Editing a minibinder against riboflavin kinase

The target is riboflavin kinase from Actinomycetes, possibly one domain of it: MSVVIEGVVEHGDARGRLLGFPTANLRLPGGPEHDGVWAARVLVPELGTWPATVSVGTRPTYYAADAVRLAEAHLLDFDGDLYERTIRVELLHLLREQVACATSAELVELIRDDVTRTRAQLAPN

The starting binder is: SKSFKEFFKEIKDAVKDFKKAVKSKEKKDKAYDIAAKLVDDVKEQYKDDPKLFKEAIDKIMEEFGLKIGSEAYLIMSQLRNQFQ

In silico complex, binder last:
Amino acid sequence: MSVVIEGVVEHGDARGRLLGFPTANLRLPGGPEHDGVWAARVLVPELGTWPATVSVGTRPTYYAADAVRLAEAHLLDFDGDLYERTIRVELLHLLREQVACATSAELVELIRDDVTRTRAQLAPN
Amino acid sequence: SKSFKEFFKEIKDAVKDFKKAVKSKEKKDKAYDIAAKLVDDVKEQYKDDPKLFKEAIDKIMEEFGLKIGSEAYLIMSQLRNQFQ
Repeated sequence: MSVVIEGVVEHGDARGRLLGFPTANLRLPGGPEHDGVWAARVLVPELGTWPATVSVGTRPTYYAADAVRLAEAHLLDFDGDLYERTIRVELLHLLREQVACATSAELVELIRDDVTRTRAQLAPN
Repeated sequence: SKSFKEFFKEIKDAVKDFKKAVKSKEKKDKAYDIAAKLVDDVKEQYKDDPKLFKEAIDKIMEEFGLKIGSEAYLIMSQLRNQFQ
């Protein structure tokens, strides 16, 4: 059974972004049950469905002690504008759990692998 | 340590190179290395203040127009969140 997240991609202002962080893609209510990095599909109304790498996890806020849980998506080969659109994210395949990396180089390698695996999992052939 | 304005001048070209590399199939692997070094430079600049580190990364993402949904945004956002 796939997980579906729907919401509006919002702008934050340059200084006082809502809750003290850039409004990335979508807020998720609830706990950590969907945390991780996923191969996903994103429906952008009138523009179609796009394969995406989606990171689900918490981000601290500048204004509150509680973290906010976000789904942050990279739509593969998409060169449009997502701001102010309602998008629908279907999480399809968990690629990995969120991990703590010792170095920036380690994290970028994981992200590179995530995108490569998303493309392989969701591409025809 | 350097003022934020002086530091930003130093990294401006690296951010431009990162944005170009992420869009290039030829240079995509280099883009990840540029991002890692850029974040490490910001981390060293603000090593005593994790909040300023995050604010600097956010300002880089905004000032250089990294769009939500792009790979560049994902990379920078994930690096920002990992290193507190």

Every structure and outcome here is a computed prediction, with no affinity measured.

Trial 1. Binder K54, in helix 3, grazes target P60 and Y62. Binder G69, in a loop, makes backbone hydrogen bonds to target H74 and L75, and binder L74, in helix 4, rests on target H74. How does K54I+G69W+L74Y compare with the starting design?

Result: It probably outperforms the start and becomes the current lead. Binder I54 packs on target Y62. Binder W69 keeps both backbone bonds and reaches target V9, F78, D81, L82 and Y83, while binder Y74 adds target T53, S55 and I111. The large rings plausibly bury more surface, but no edit can be credited alone.

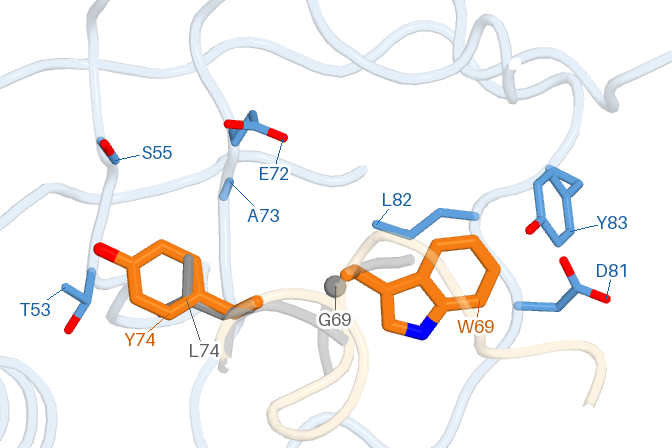
G69W+L74Y beside target T53, S55, D81, L82 and Y83, with old side chains gray, new ones orange and target residues blue. Throughout, dashed lines are the polar contacts of just the one model drawn; a bond that most other predictions lack is treated as absent in the text.

Trial 2. Binder A36, in helix 2, sits against target S104. Is the A36K variant expected to bind worse than the current lead?

Result: Yes, worse, so the edit is dropped. The lysine touches target S104 and A105, but binder D29 stops packing on target R112. A long side chain may hold the two helices apart.

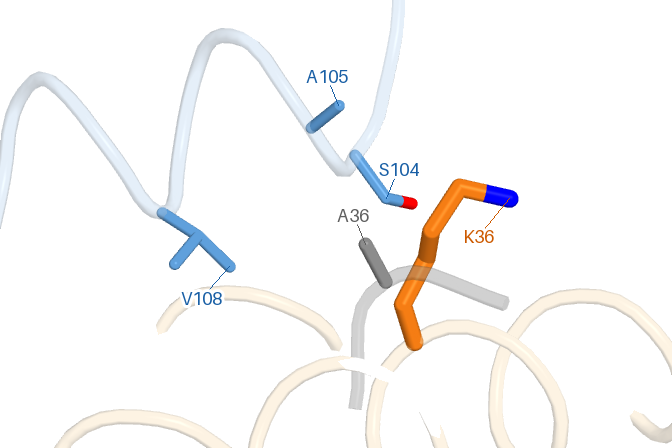
A36K beside target S104, A105 and V108.

Trial 3. Binder L79, in helix 4, packs on target S104, L107 and V108, while the terminal Q84 has no steady partner. Does L79Y+Q84M show enhanced predicted affinity?

Result: No, diminished, and the lead stays. Binder Y79 keeps those neighbors and hydrogen-bonds to the backbone of target S104, and M84 meets target P60. However, binder Y32 loses target I111. Tyrosine may be too bulky here, though the pairing leaves the cause open.

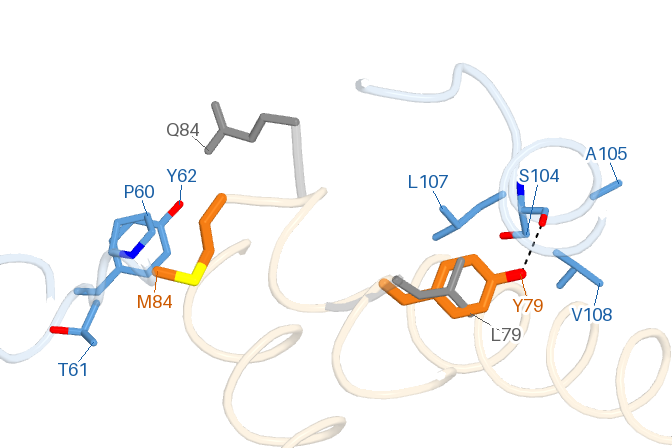
L79Y+Q84M beside target P60, S104, L107 and V108.

Trial 4. Binder loop residue I68 touches target V9, P22, A24 and Y83. Binder R80, in helix 4, lies against target F21 and the like-charged R59, and hydrogen-bonds to the backbone of target P60. Would I68H+R80L be predicted to mature affinity?

Result: No, it erodes predicted affinity sharply, and the model cannot place the binder reliably. Histidine brings polarity to a largely nonpolar patch, and leucine cannot make arginine's hydrogen bond. Either could be responsible, and neither is kept.

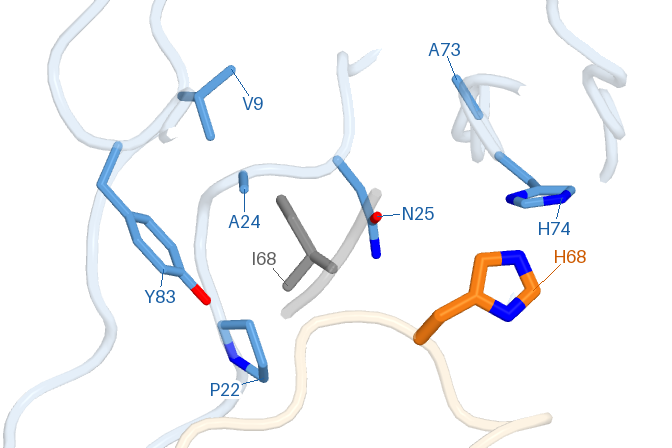
I68H overlaid on the lead's pose, beside target V9, P22, A24 and Y83.

Trial 5. Binder D40, in helix 2, hydrogen-bonds to target S104. Binder Q82, in helix 4, bonds to the backbone of target C101 and packs on C101 and L107, while R80 holds the P60 backbone. How does D40N+R80D+Q82W affect the binder?

Result: It probably underperforms the current lead by a wide margin, with no dependable pose. Aspartate might seem a natural partner for target R59, but it lacks arginine's reach and hydrogen-bond donors. Tryptophan may also crowd its site, and the effects cannot be separated.

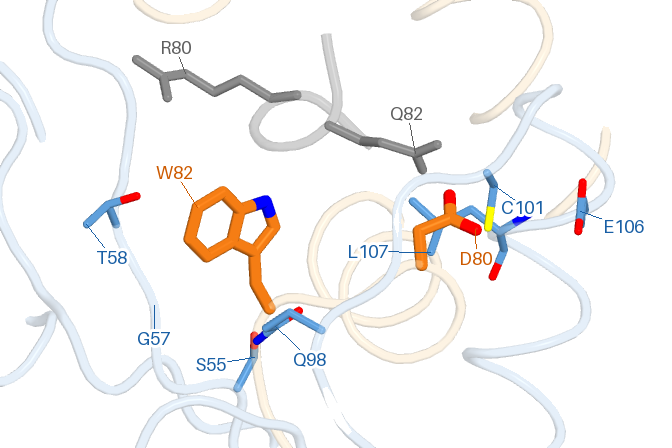
R80D+Q82W overlaid on the lead's pose, beside target G57, T58, C101 and L107.

Trial 6. Binder D40 and Q82 hydrogen-bond to target S104 and the C101 backbone, respectively. Is D40S+Q82E expected to bind worse?

Result: Yes, far worse, and the binding mode is again uncertain. Serine may be too short to reach target S104, and charged glutamate cannot donate a hydrogen bond to a backbone carbonyl as glutamine can. Both original residues stay.

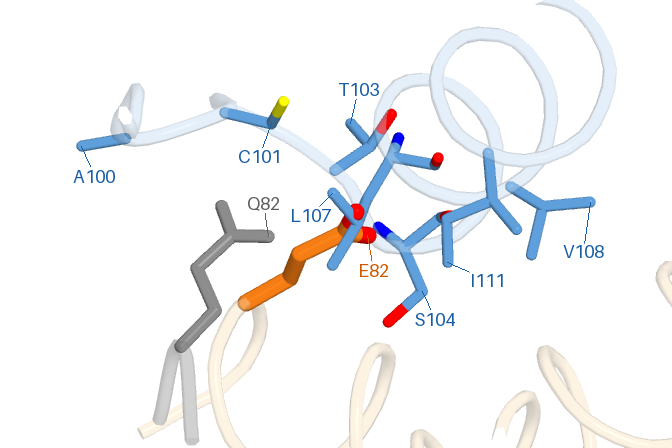
Q82E overlaid on the lead's pose, beside target A100, C101 and L107.

Trial 7. Binder I68 lies on target V9, P22, A24 and Y83, just ahead of W69 in the loop. Does I68P show enhanced predicted affinity?

Result: Yes, enhanced, making this the current lead. In this model the proline packs only on target Y83, and two backbone bonds to target H74 disappear, while binder F83 gains target T103 and S104. The contacts do not readily explain the improvement. Proline may stiffen the loop in a useful shape.

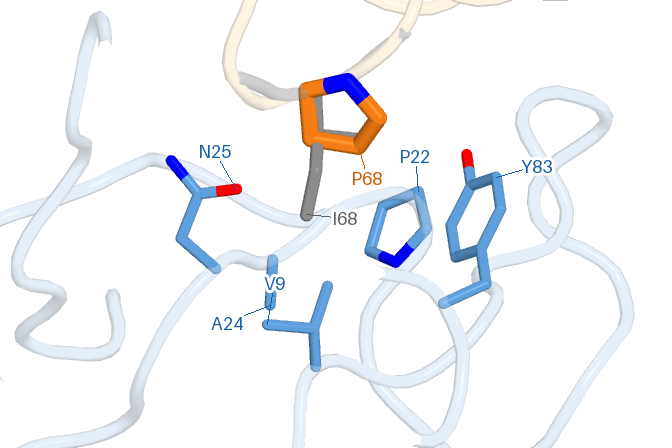
I68P beside target V9, P22, A24 and Y83.

Trial 8. Binder E55, in helix 3, packs on target Y62, and binder Q84 now touches target P60. Would E55K+Q84N be predicted to mature affinity?

Result: Yes, it matures predicted affinity, and both edits join the lead. Binder K55 still packs on target Y62, while N84 only brushes P60. Lysine's positive charge may suit the aromatic ring, but no new contact appears and neither edit is tested alone.

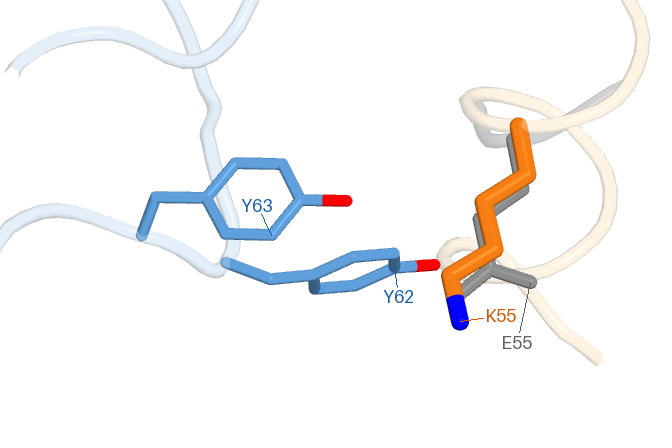
E55K beside target Y62 and Y63.

Trial 9. In binder helix 3, K51 rests on target Y62 and K59 has no lasting target contact. How does K51Q+K59E compare with the current lead?

Result: It probably underperforms and is set aside. Binder Q51 still packs on target Y62, and E59 still has no partner. The contacts offer little explanation, though the helix loses two positive charges.

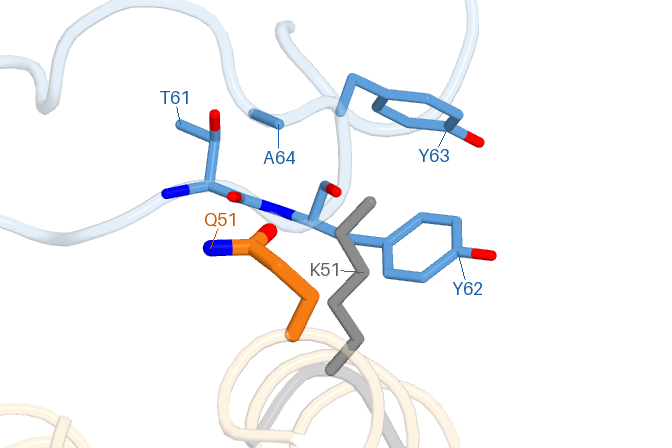
K51Q beside target T61, Y62, Y63 and A64.

Trial 10. The current lead retains binder K51 against target Y62. Is K51Q alone expected to bind worse?

Result: Yes, worse. The glutamine only skims target T61 and Y62. This edit is therefore enough to cause a predicted loss, perhaps because lysine's long, positively charged side chain suits the tyrosine ring better.

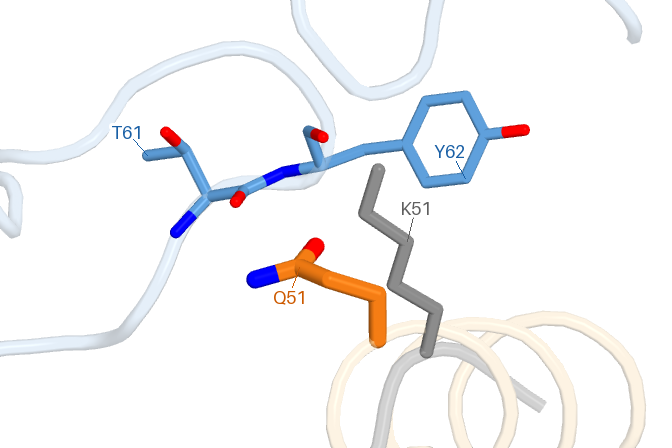
K51Q beside target T61 and Y62.

Trial 11. Binder S70, in the loop before helix 4, makes only glancing contact with target H74. Does S70L show enhanced predicted affinity?

Result: No, greatly diminished. The leucine reaches target F78, but the salt bridge between binder D58 and target R59 is lost, as is the packing of binder A36 on target V108. Serine may support the turn into the helix, so that replacing it shifts distant contacts.

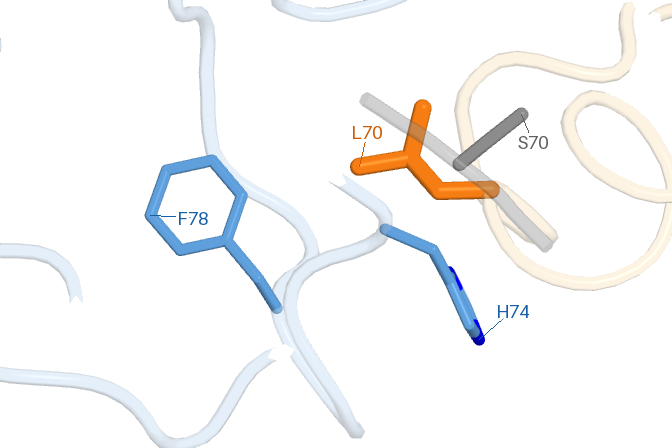
S70L beside target H74 and F78.

Trial 12. In the current lead, binder A36 fits against target S104 and V108. Would A36Q be predicted to mature affinity?

Result: No, it erodes predicted affinity severely and leaves no trustworthy pose. Both lysine and neutral glutamine fare worse than alanine, which suggests that size matters more than charge here.

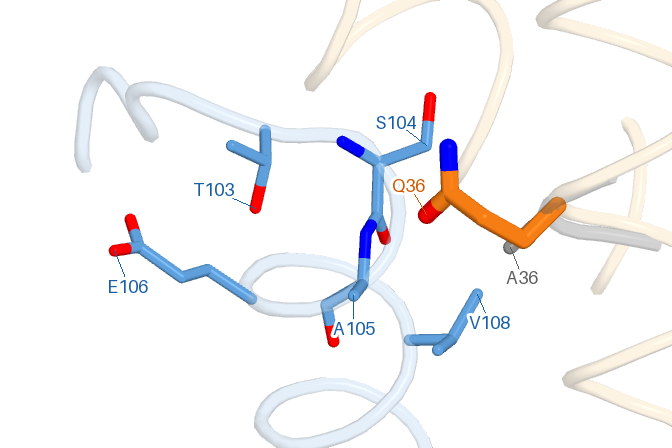
A36Q overlaid on the lead's pose, beside target S104, A105 and V108.

Trial 13. Binder K51 touches target Y62, and binder P68 is now modelled against target P22, T23, A24 and Y83. Binder L79 packs on target S104, L107 and V108. How does K51M+P68T+L79Y affect the binder?

Result: It probably falls far below the current lead, and its placement is unresolved. The variant gives up a favored lysine and proline and repeats the tyrosine from trial 3. Any of these could contribute.

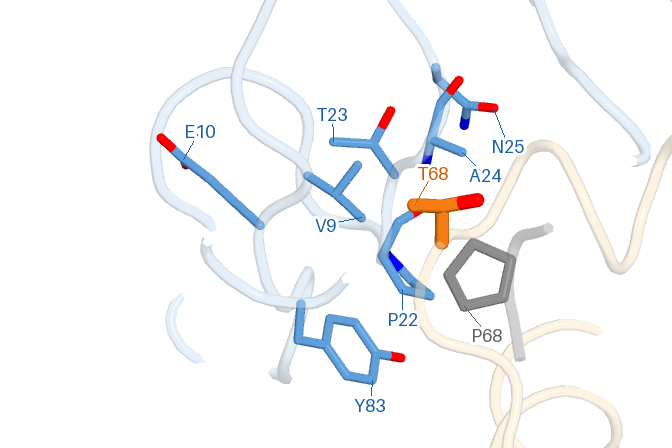
P68T overlaid on the lead's pose, beside target P22, T23, A24 and Y83.

Trial 14. Binder F83, at the end of helix 4, covers target C101, A102, T103, S104 and L107. Is F83L expected to bind worse?

Result: No, about equally, so the lead keeps phenylalanine. Leucine touches only target T103 and S104, and binder Q82 loses target V99 and A100. A smaller hydrophobic residue apparently suffices, despite the reduced contact.

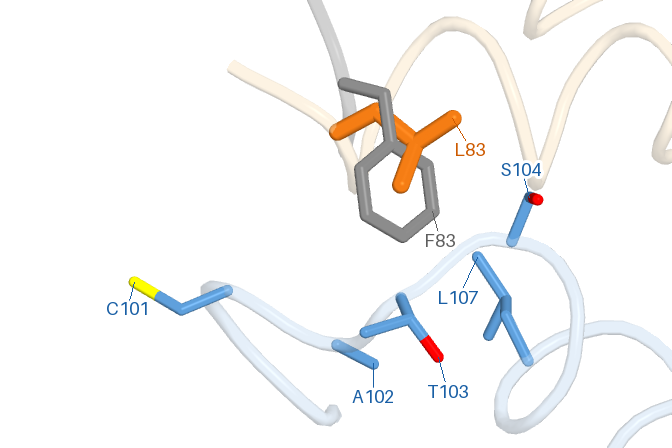
F83L beside target C101, A102, T103, S104 and L107.

Trial 15. Binder E71, near the start of helix 4, packs on target H74. Does E71D show enhanced predicted affinity?

Result: No, diminished. Aspartate keeps the packing and adds a hydrogen bond to target H74, so the contacts do not explain the loss. Its weaker tendency to form a helix is one possibility.

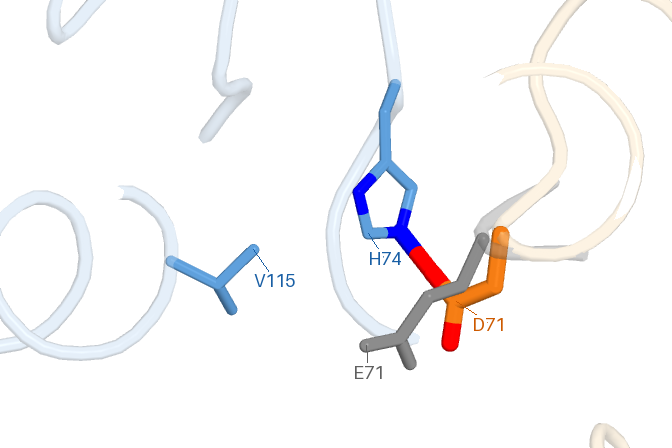
E71D beside target H74 and V115.

Trial 16. Binder Y32, in helix 2, lies across target V108, I111 and R112. Would Y32D be predicted to mature affinity?

Result: No, it erodes predicted affinity. Binder D32 and D33 both form salt bridges with target R112, but the ring's packing is gone, and binder A36 loses target V108. Exposed charge pairs seem a poor substitute for covering this hydrophobic surface.

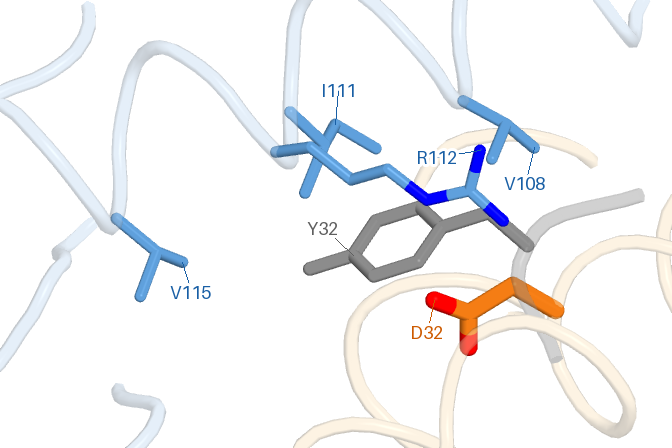
Y32D beside target V108, I111, R112 and V115.

Trial 17. Binder R80 packs against target R59, despite their like charges, and hydrogen-bonds to the backbone of target P60. How does R80Y compare with the current lead?

Result: It probably underperforms by a large margin, with no convincing pose. This single edit isolates the position, and it agrees with the variants carrying leucine or aspartate there. Arginine's reach and backbone bond likely outweigh the charge repulsion.

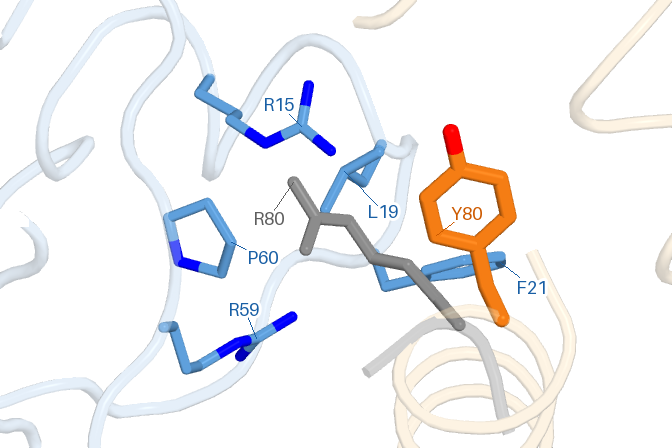
R80Y overlaid on the lead's pose, beside target F21, R59 and P60.

The best design is the lead from trial 8, carrying K54I+E55K+I68P+G69W+L74Y+Q84N. It is predicted to bind far better than the start, with a confidently modelled interface: SKSFKEFFKEIKDAVKDFKKAVKSKEKKDKAYDIAAKLVDDVKEQYKDDPKLFIKAIDKIMEEFGLKPWSEAYYIMSQLRNQFN

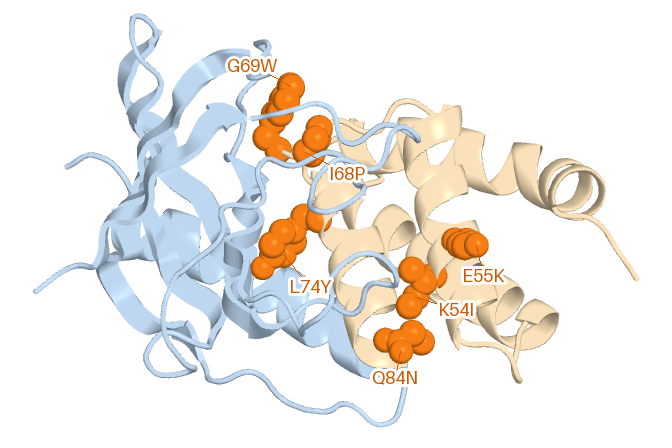
The whole final complex, with the target pale blue, the binder pale orange and side chains that differ from the start as orange spheres.

Against this target, the predictions favor a binder loop with proline at 68, tryptophan at 69 near target F78 and Y83, and serine at 70. In helix 4 they favor glutamate at 71, tyrosine at 74 and arginine at 80. The tryptophan and tyrosine are supported only as part of a combined change. Binder L79 and Q82 are worth retaining on similarly shared evidence, while position 83 accepts phenylalanine or leucine.

In helix 2, the predictions favor tyrosine at 32 over target V108 and I111 and a small alanine at 36, with D40 retained beside target S104. In helix 3, they favor lysine at 51, and possibly 55, against target Y62. They disfavor enlarging positions 36 or 70, replacing R80 merely to relieve like charges, and trading hydrophobic packing for salt bridges.